A tyrosine on a strand near the target's C terminus sat at the heart of the binding site, where it formed a hydrophobic patch with a phenylalanine from the other end of the chain. The target was a bacterial cytoplasmic protein, and the binder a nanobody of 124 residues. All structures and binding outcomes here were computed predictions, not measurements.

Target sequence: MSECFRVRVECYAGYRGEEAPRRFTLGEKSTEVEEVLDRWLAPDHRYFKVRDPEGATYIMRQDVESQSWELILYDDGNA

Starting nanobody: DVQLVESGGGLVQPGGSLRLSCAASGFTLSRVTMGWFRQAPGKEREFIGAILGTRGIIYYAVSEKGRFTISRDNSKNTLYLQMNSLRPEDTAVYYCAALFGTYVSGSSSAYDYWGQGTLVTVSS

A model of the two together, with the target as the first chain:
Amino acid sequence: MSECFRVRVECYAGYRGEEAPRRFTLGEKSTEVEEVLDRWLAPDHRYFKVRDPEGATYIMRQDVESQSWELILYDDGNA
Amino acid sequence: DVQLVESGGGLVQPGGSLRLSCAASGFTLSRVTMGWFRQAPGKEREFIGAILGTRGIIYYAVSEKGRFTISRDNSKNTLYLQMNSLRPEDTAVYYCAALFGTYVSGSSSAYDYWGQGTLVTVSS
């Protein structure tokens, strides 16, 4: 089985009732979502690209069936 | 030239401890995702955990929480795995690996560079 980076995600409902991440926890570190940069759907997952207050970006996806979340991309702003 | 060199393996009794080191050269290890893996004889390579980028976010595989601790020393460009309460089933070759892209994963196929491995044997 492929090892995924499980995250715990707290969401809010947006203008049209669509849930979006506001805070997530990876390992022992909790991170606030400063901005949702992009979102898209696949048949089995919902994807969110988010930015934290320090400028790092993350792509998280939610499995539609299990409702569990995982981190699939992390970019700390290499520069 | 990217190179990873593991060290610190050896023979240890059950209940004992070891600290493994992974010396990195050719890149700054704190700017990438670094992972620890192990492979027991006849088994697939197993993810232990990773430390992510400059923020140093540490993620452990669910099965390894509590006995193993990942850390690094950026001044020595070196990654560590502290292993405590060792059991015979921890016997394996331990590898460090580097993932240079922004994709994160516990799958060994995602990692770009690998060390040669260091053997840990827990007696019995």

Numbering ran sequentially along each chain, without an antibody scheme. In the starting model, the binder's CDR2 loop covered target Phe5, Leu26 and Tyr74 and reached the acidic Asp52, Glu54 and Asp76. CDR3 made backbone hydrogen bonds with target Glu3, Ile72 and Tyr74. Each trial made replacements in the current lead, initially the starting nanobody.

## Trial 1: position 31

The replacement p.Arg31Lys changed a CDR1 arginine that only grazed target Asn78 and Ala79. Set against the current lead, the variant was indistinguishable in predicted binding and was not kept. The lysine held no steady contact, and binder Tyr59 lost its hydrogen bond to target Cys4, so neither interaction seemed important.

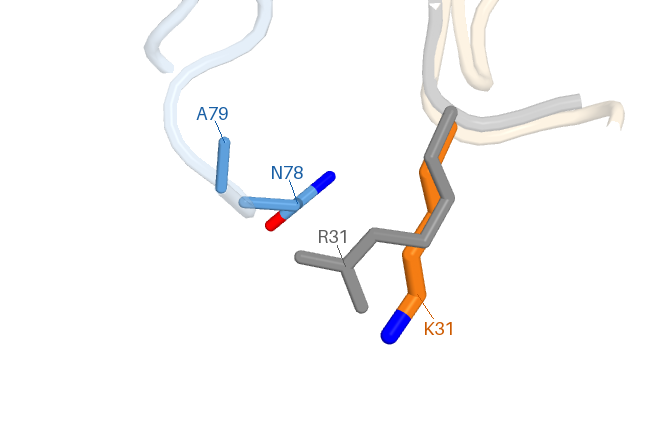
The site of p.Arg31Lys, with the old side chain in gray, the new one in orange, and target Asn78 and Ala79 in blue. Only one of the repeated predictions is pictured each time, with dashes for its possible hydrogen bonds; the text goes by what most predictions agree on, which may be fewer bonds.

## Trial 2: position 59

Binder Tyr59 rested against target Phe5, Arg6 and Leu26 and hydrogen-bonded to the backbone of Cys4 and Arg6. The effect of p.Tyr59Gln on predicted binding was negative. The variant could not be placed reliably. Glutamine can form hydrogen bonds, but it probably could not replace the packing of the ring.

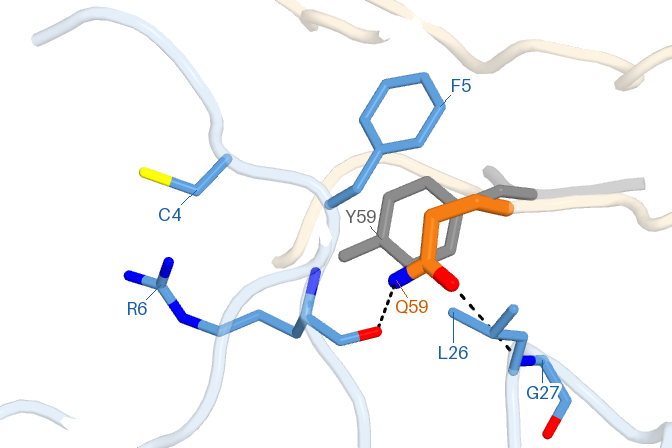
The replacement p.Tyr59Gln beside target Cys4, Phe5, Arg6 and Leu26.

## Trial 3: positions 59, 103 and 106

The combination p.Tyr59Trp + p.Tyr103Phe + p.Gly106Glu altered that same tyrosine, another that brushed target Ile72 and Leu73, and a glycine bonded backbone to backbone with target Glu3. Here the replacements sharply lowered predicted binding, leaving no trustworthy pose. Tryptophan may have been too large, or glutamate repelled by target Glu3, but the effects could not be separated.

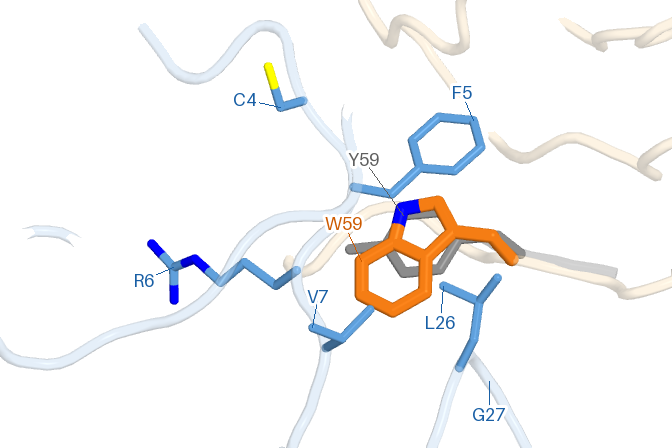
The replacement p.Tyr59Trp with target Phe5, Arg6, Val7 and Leu26.

## Trial 4: positions 52 and 59

The pair p.Leu52Asn + p.Tyr59Trp changed two residues lying against target Phe5, of which the leucine also met target Tyr74. When it was introduced into the current lead, predicted binding declined steeply. The binding geometry was uncertain. A polar asparagine would be expected to suit the aromatic patch poorly, although the tryptophan, shared with trial 3, was also a suspect.

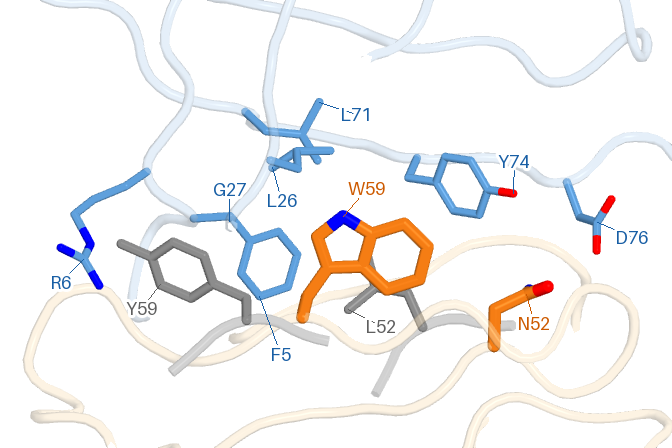
The pair p.Leu52Asn + p.Tyr59Trp near target Phe5, Arg6, Leu26 and Tyr74.

## Trial 5: position 59

With p.Tyr59Ser, a small hydroxyl-bearing side chain replaced the ring that covered target Phe5, Arg6 and Leu26. This was a loss for predicted binding, and no dependable pose emerged. Together with the glutamine result, it suggested that a polar group was not enough without the reach and flat surface of tyrosine.

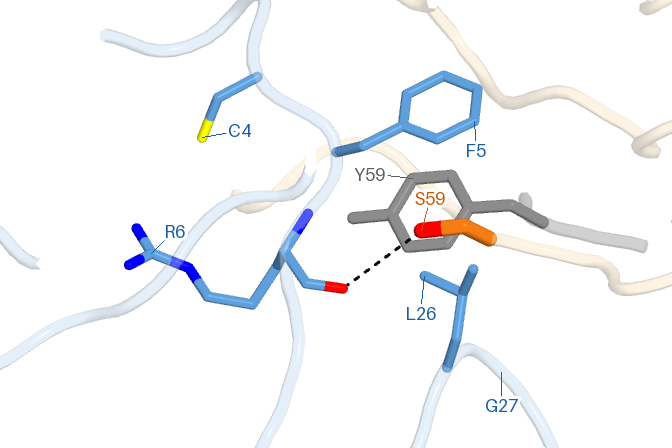
The replacement p.Tyr59Ser beside target Cys4, Phe5, Arg6 and Leu26.

## Trial 6: positions 57, 58 and 106

Next came p.Ile57Trp + p.Ile58Arg + p.Gly106Lys. Binder Ile57 lay against target Leu26, Lys29 and Tyr74, Ile58 skimmed target Gly27, and Gly106 bonded to the backbone of target Glu3. Compared with the current lead, the variant was superior in predicted binding, and it took over that role.

Trp57 kept the old contacts, added target Phe24, Ser30, Thr31 and Tyr58, and hydrogen-bonded to that tyrosine. Lys106 retained the backbone bond and leaned on target Glu3 and Phe5, while Arg58 stayed peripheral. Binder Tyr59 lost its bond to target Cys4. The broad indole plausibly filled unused space, and lysine may have suited its acidic neighbour, but neither was tested alone.

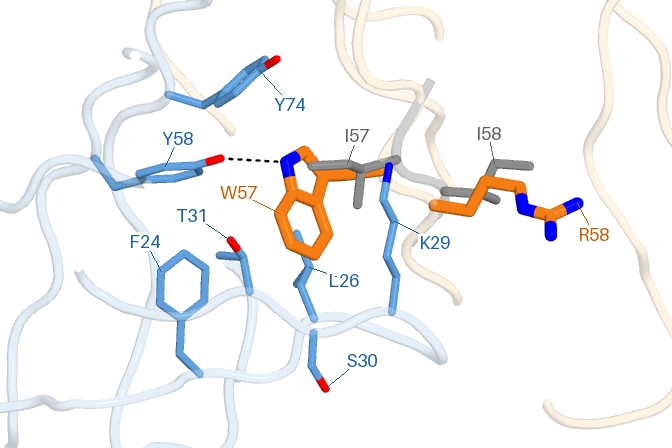
The pair p.Ile57Trp + p.Ile58Arg with target Phe24, Leu26, Lys29, Tyr58 and Tyr74.

## Trial 7: position 53

Binder Gly53 made only glancing contact with target Tyr74 and Asp76. The effect of p.Gly53Met on computed binding was strongly negative. No reliable model showed why, but the loop may have needed the small size or backbone freedom of glycine.

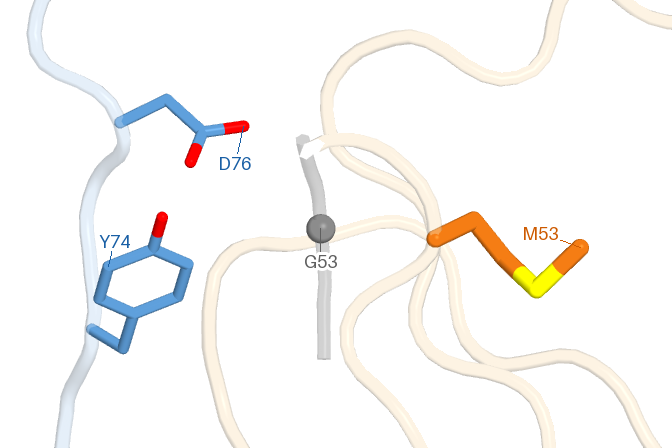
The replacement p.Gly53Met, laid onto the earlier design's pose, near target Tyr74 and Asp76.

## Trial 8: positions 55, 102 and 106

The set p.Arg55Gly + p.Thr102Val + p.Lys106Ser involved three contact residues. Arg55 formed salt bridges with target Asp52 and Glu54, Thr102 lay along target Tyr74 and Asp75, and Lys106 met target Glu3 and Phe5. Here the replacements greatly lowered predicted binding, and the pose was unresolved. Removing the salt bridges was a likely cost, though the other changes may have contributed.

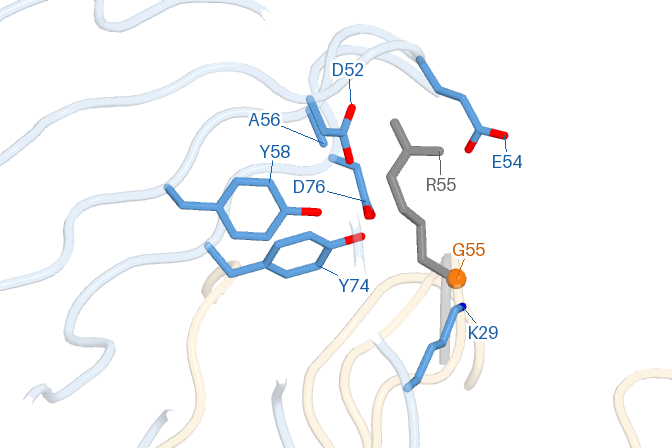
The replacement p.Arg55Gly, overlaid on the earlier pose, with target Lys29, Asp52, Glu54 and Tyr74.

## Trial 9: positions 52, 102 and 105

In p.Leu52Trp + p.Thr102Phe + p.Ser105Asp, the original leucine and threonine both touched target Tyr74, and the serine grazed target Glu3 and Phe5. When these replacements entered the current lead, modelled binding declined sharply. No convincing pose remained. Two large rings may have crowded target Tyr74, and the aspartate may have repelled target Glu3.

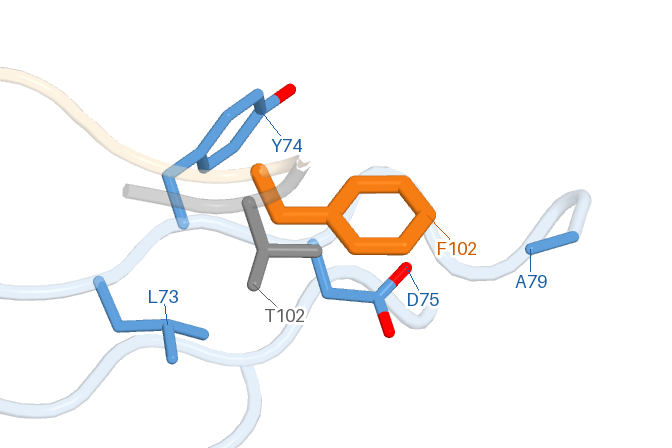
The replacement p.Thr102Phe beside target Leu73, Tyr74 and Asp75.

## Trial 10: position 53

The replacement p.Gly53Arg put a long, positive side chain where glycine had skimmed target Tyr74 and Asp76. It was a loss for predicted binding. Arg53 did form salt bridges with target Asp75 and Asp76 and hydrogen bonds with Tyr74. However, binder Thr54 lost its backbone bond to target Asp76, Arg55 its packing against target Tyr74, and Trp57 its bond to target Tyr58. As perhaps with methionine, added bulk seemed to disturb the loop, at a cost that new contacts did not repay.

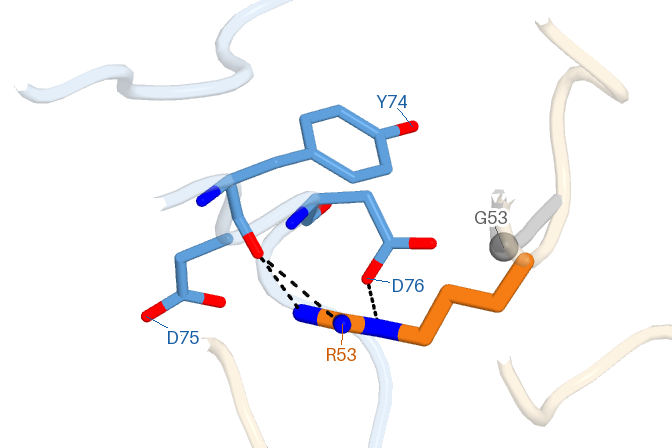
The replacement p.Gly53Arg with target Tyr74, Asp75 and Asp76.

## Trial 11: position 111

The replacement p.Tyr111Phe removed a hydroxyl from a CDR3 residue with no stable target contact. Set against the current lead, the variant showed superior predicted binding and was carried forward. Phe111 made no lasting contact either, and binder Val104 lost its packing against target Phe5. The contacts did not explain the gain.

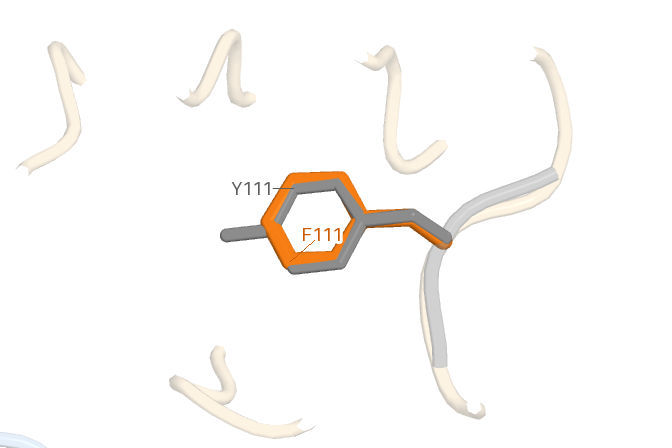
The replacement p.Tyr111Phe, with no target residue close enough to draw.

## Trial 12: positions 50, 55 and 104

Binder Ala50 touched target Phe5, Arg55 paired with target Asp52 and Glu54, and Val104 sat against target Leu71 and Ile72. The effect of p.Ala50Met + p.Arg55Ile + p.Val104Tyr on predicted binding was heavily negative. The complex could not be modelled with confidence. Lost charge pairing and crowding by two larger side chains were both plausible causes.

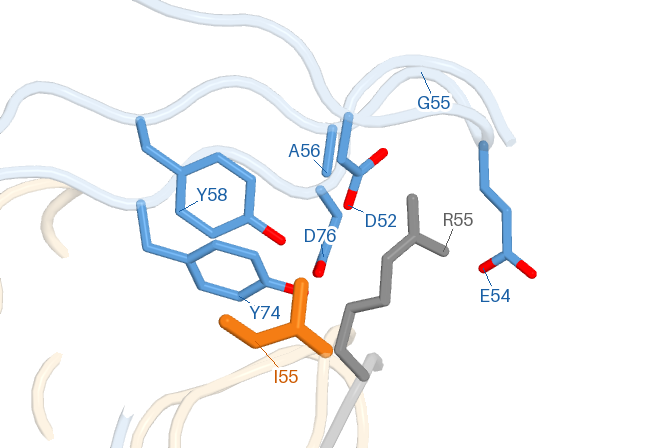
The replacement p.Arg55Ile, laid onto the earlier pose, near target Asp52, Glu54 and Tyr74.

## Trial 13: position 33

The replacement p.Thr33Ser trimmed a methyl group from a CDR1 residue without a steady partner on the target. Here it kept predicted binding steady, and the current lead stood. Ser33 also lacked a partner. Binder Val104 gained contact with target Phe5 and Leu73, while binder Tyr59 lost its bond to target Arg6, shifts that may have offset each other.

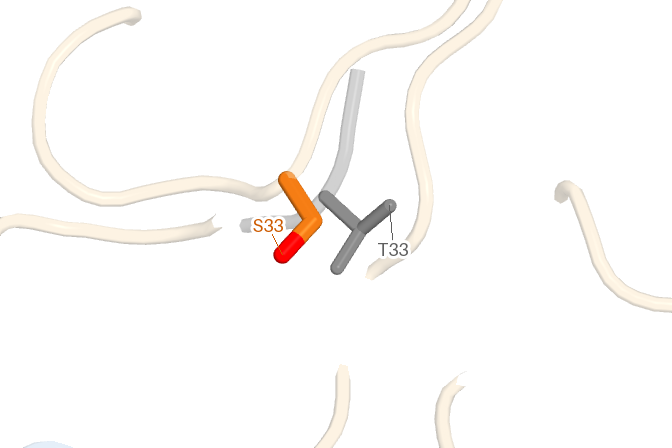
The replacement p.Thr33Ser, with no target residue within drawing range.

## Trial 14: position 102

The replacement p.Thr102Asp changed a threonine that rested on target Leu73, Tyr74 and Asp75 and shared a backbone hydrogen bond with Tyr74. When it was introduced, predicted binding declined severely. Although no reliable pose was available, the effect belonged to this single change. A negative charge probably fared badly beside target Asp75 and Asp76, and the threonine's methyl group was lost too.

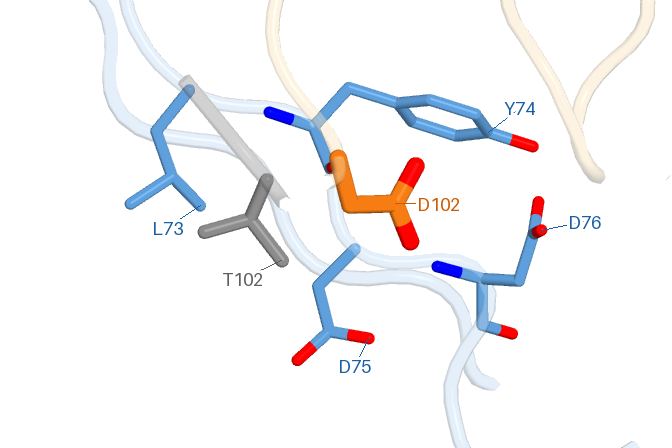
The replacement p.Thr102Asp, overlaid on the earlier pose, with target Leu73, Tyr74, Asp75 and Asp76.

## Trial 15: positions 33 and 58

The pair p.Thr33Ser + p.Arg58Ile changed the noncontacting threonine and an arginine that brushed target Leu26 and Gly27. It was predicted to be binding-neutral and was not retained. Ile58 touched the same residues just as lightly, and the shifts elsewhere resembled those of trial 13. Binder Arg58 had therefore probably contributed little in trial 6.

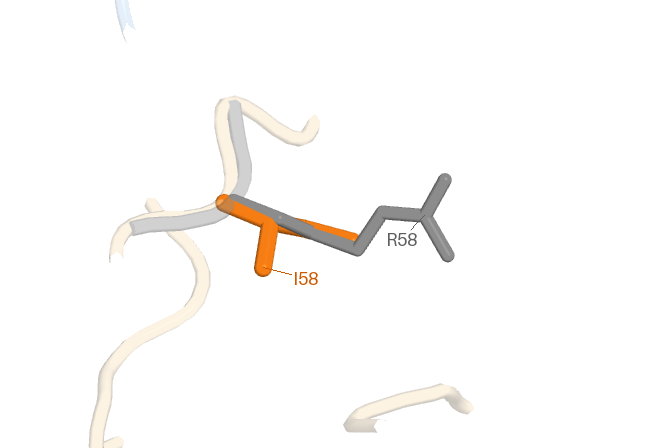
The replacement p.Arg58Ile, with no target residue near enough to be shown.

## Trial 16: positions 54, 55 and 59

The set p.Thr54Asn + p.Arg55Tyr + p.Tyr59Glu lay entirely in CDR2. Thr54 hydrogen-bonded to target Asp76, Arg55 bridged to target Asp52 and Glu54, and Tyr59 covered target Phe5, Arg6 and Leu26. Against the current lead, the variant was far inferior in predicted binding, and its placement was uncertain. Giving up both a positive charge and the ring at position 59 could account for this, but the share of each replacement was unknown.

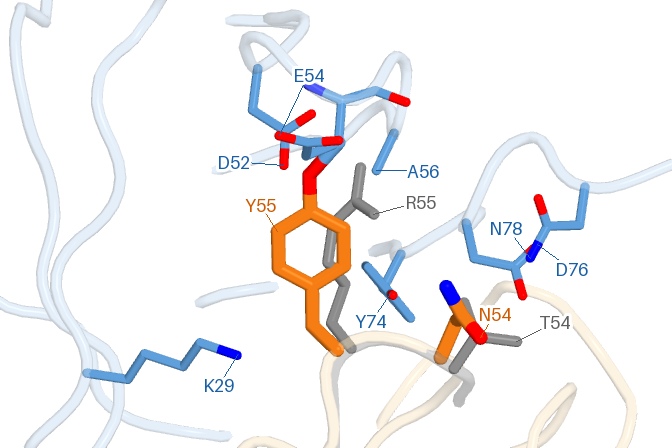
The pair p.Thr54Asn + p.Arg55Tyr near target Asp52, Glu54, Tyr74 and Asp76.

## Trial 17: positions 33 and 99

Neither binder residue changed by p.Thr33Ser + p.Leu99Asn had a persistent target contact. The effect of the pair on predicted binding was positive, and the variant became the current lead. Ser33 now grazed target Tyr74, Asn99 had no steady partner, and binder Val104 gained contact with target Phe5, Leu73 and Tyr74. The same Val104 contacts had appeared in trial 15 without benefit, so they were an insufficient explanation. Since the serine alone had been neutral, Asn99 seemed to matter, by itself or with Ser33, perhaps through the shape of CDR3.

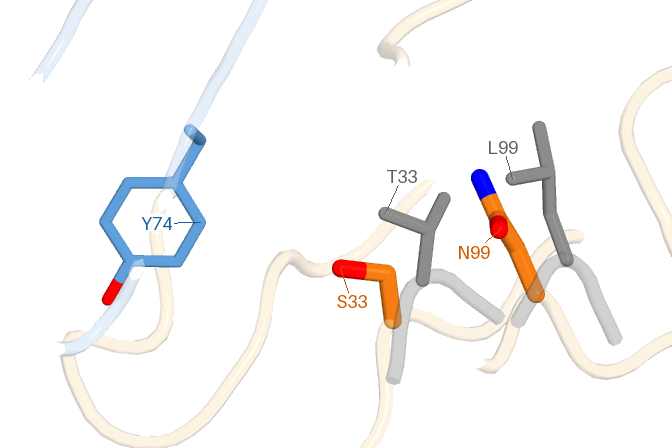
The pair p.Thr33Ser + p.Leu99Asn with target Tyr74.

## Trial 18: positions 103 and 104

The pair p.Tyr103Val + p.Val104Leu changed a tyrosine that skimmed target Ile72 and a valine lying against target Phe5 and Leu71 through Tyr74. Here the replacements kept computed binding steady and were not adopted. Val103 remained marginal, and Leu104 reproduced the valine's contacts, including the backbone bond to target Ile72. A slightly larger aliphatic side chain apparently fitted without adding anything.

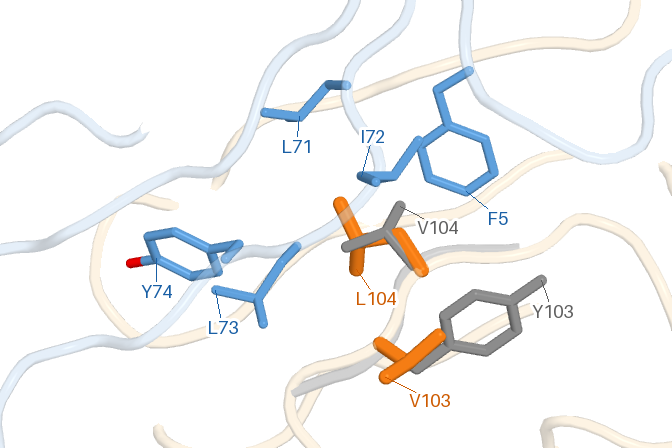
The pair p.Tyr103Val + p.Val104Leu beside target Phe5, Leu71, Ile72, Leu73 and Tyr74.

## The resulting design and its interface

The best design overall came from trial 17 and carried p.Thr33Ser + p.Ile57Trp + p.Ile58Arg + p.Leu99Asn + p.Gly106Lys + p.Tyr111Phe. Its predicted binding was far better than that of the start, and its interface was modelled with confidence.

Final nanobody: DVQLVESGGGLVQPGGSLRLSCAASGFTLSRVSMGWFRQAPGKEREFIGAILGTRGWRYYAVSEKGRFTISRDNSKNTLYLQMNSLRPEDTAVYYCAANFGTYVSKSSSAFDYWGQGTLVTVSS

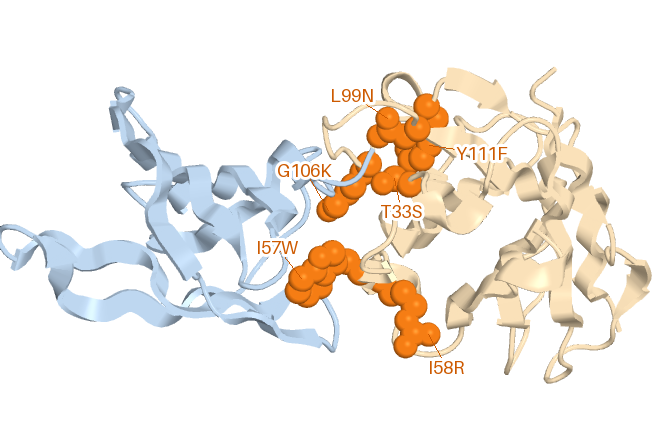
The whole final complex, with the target in pale blue, the binder in pale orange, and side chains that differ from the start as orange spheres.

The predictions favored a binder that covered target Phe5, Leu26 and Tyr74 with well-fitted hydrophobic side chains. In CDR2, that meant tyrosine at 59, where both smaller polar residues did worse. It also meant leucine at 52 and a broad tryptophan at 57, with Arg55 and Thr54 meeting the target's acidic rim, although these four positions were varied only in combinations. In CDR3, the favored designs held the target's backbone through hydrogen bonds from positions 102, 104 and 106, occupied by threonine, valine or leucine, and lysine, respectively. Binder Phe111, and Asn99 together with Ser33, were favored for reasons the contacts did not reveal.

The predictions argued against bulk in place of binder Gly53, loss of the ring at 59, and a negative charge at 102. With less certainty about the cause, they also disfavored combinations that removed binder Arg55 or introduced larger aromatic side chains at 52, 59, 102 or 104.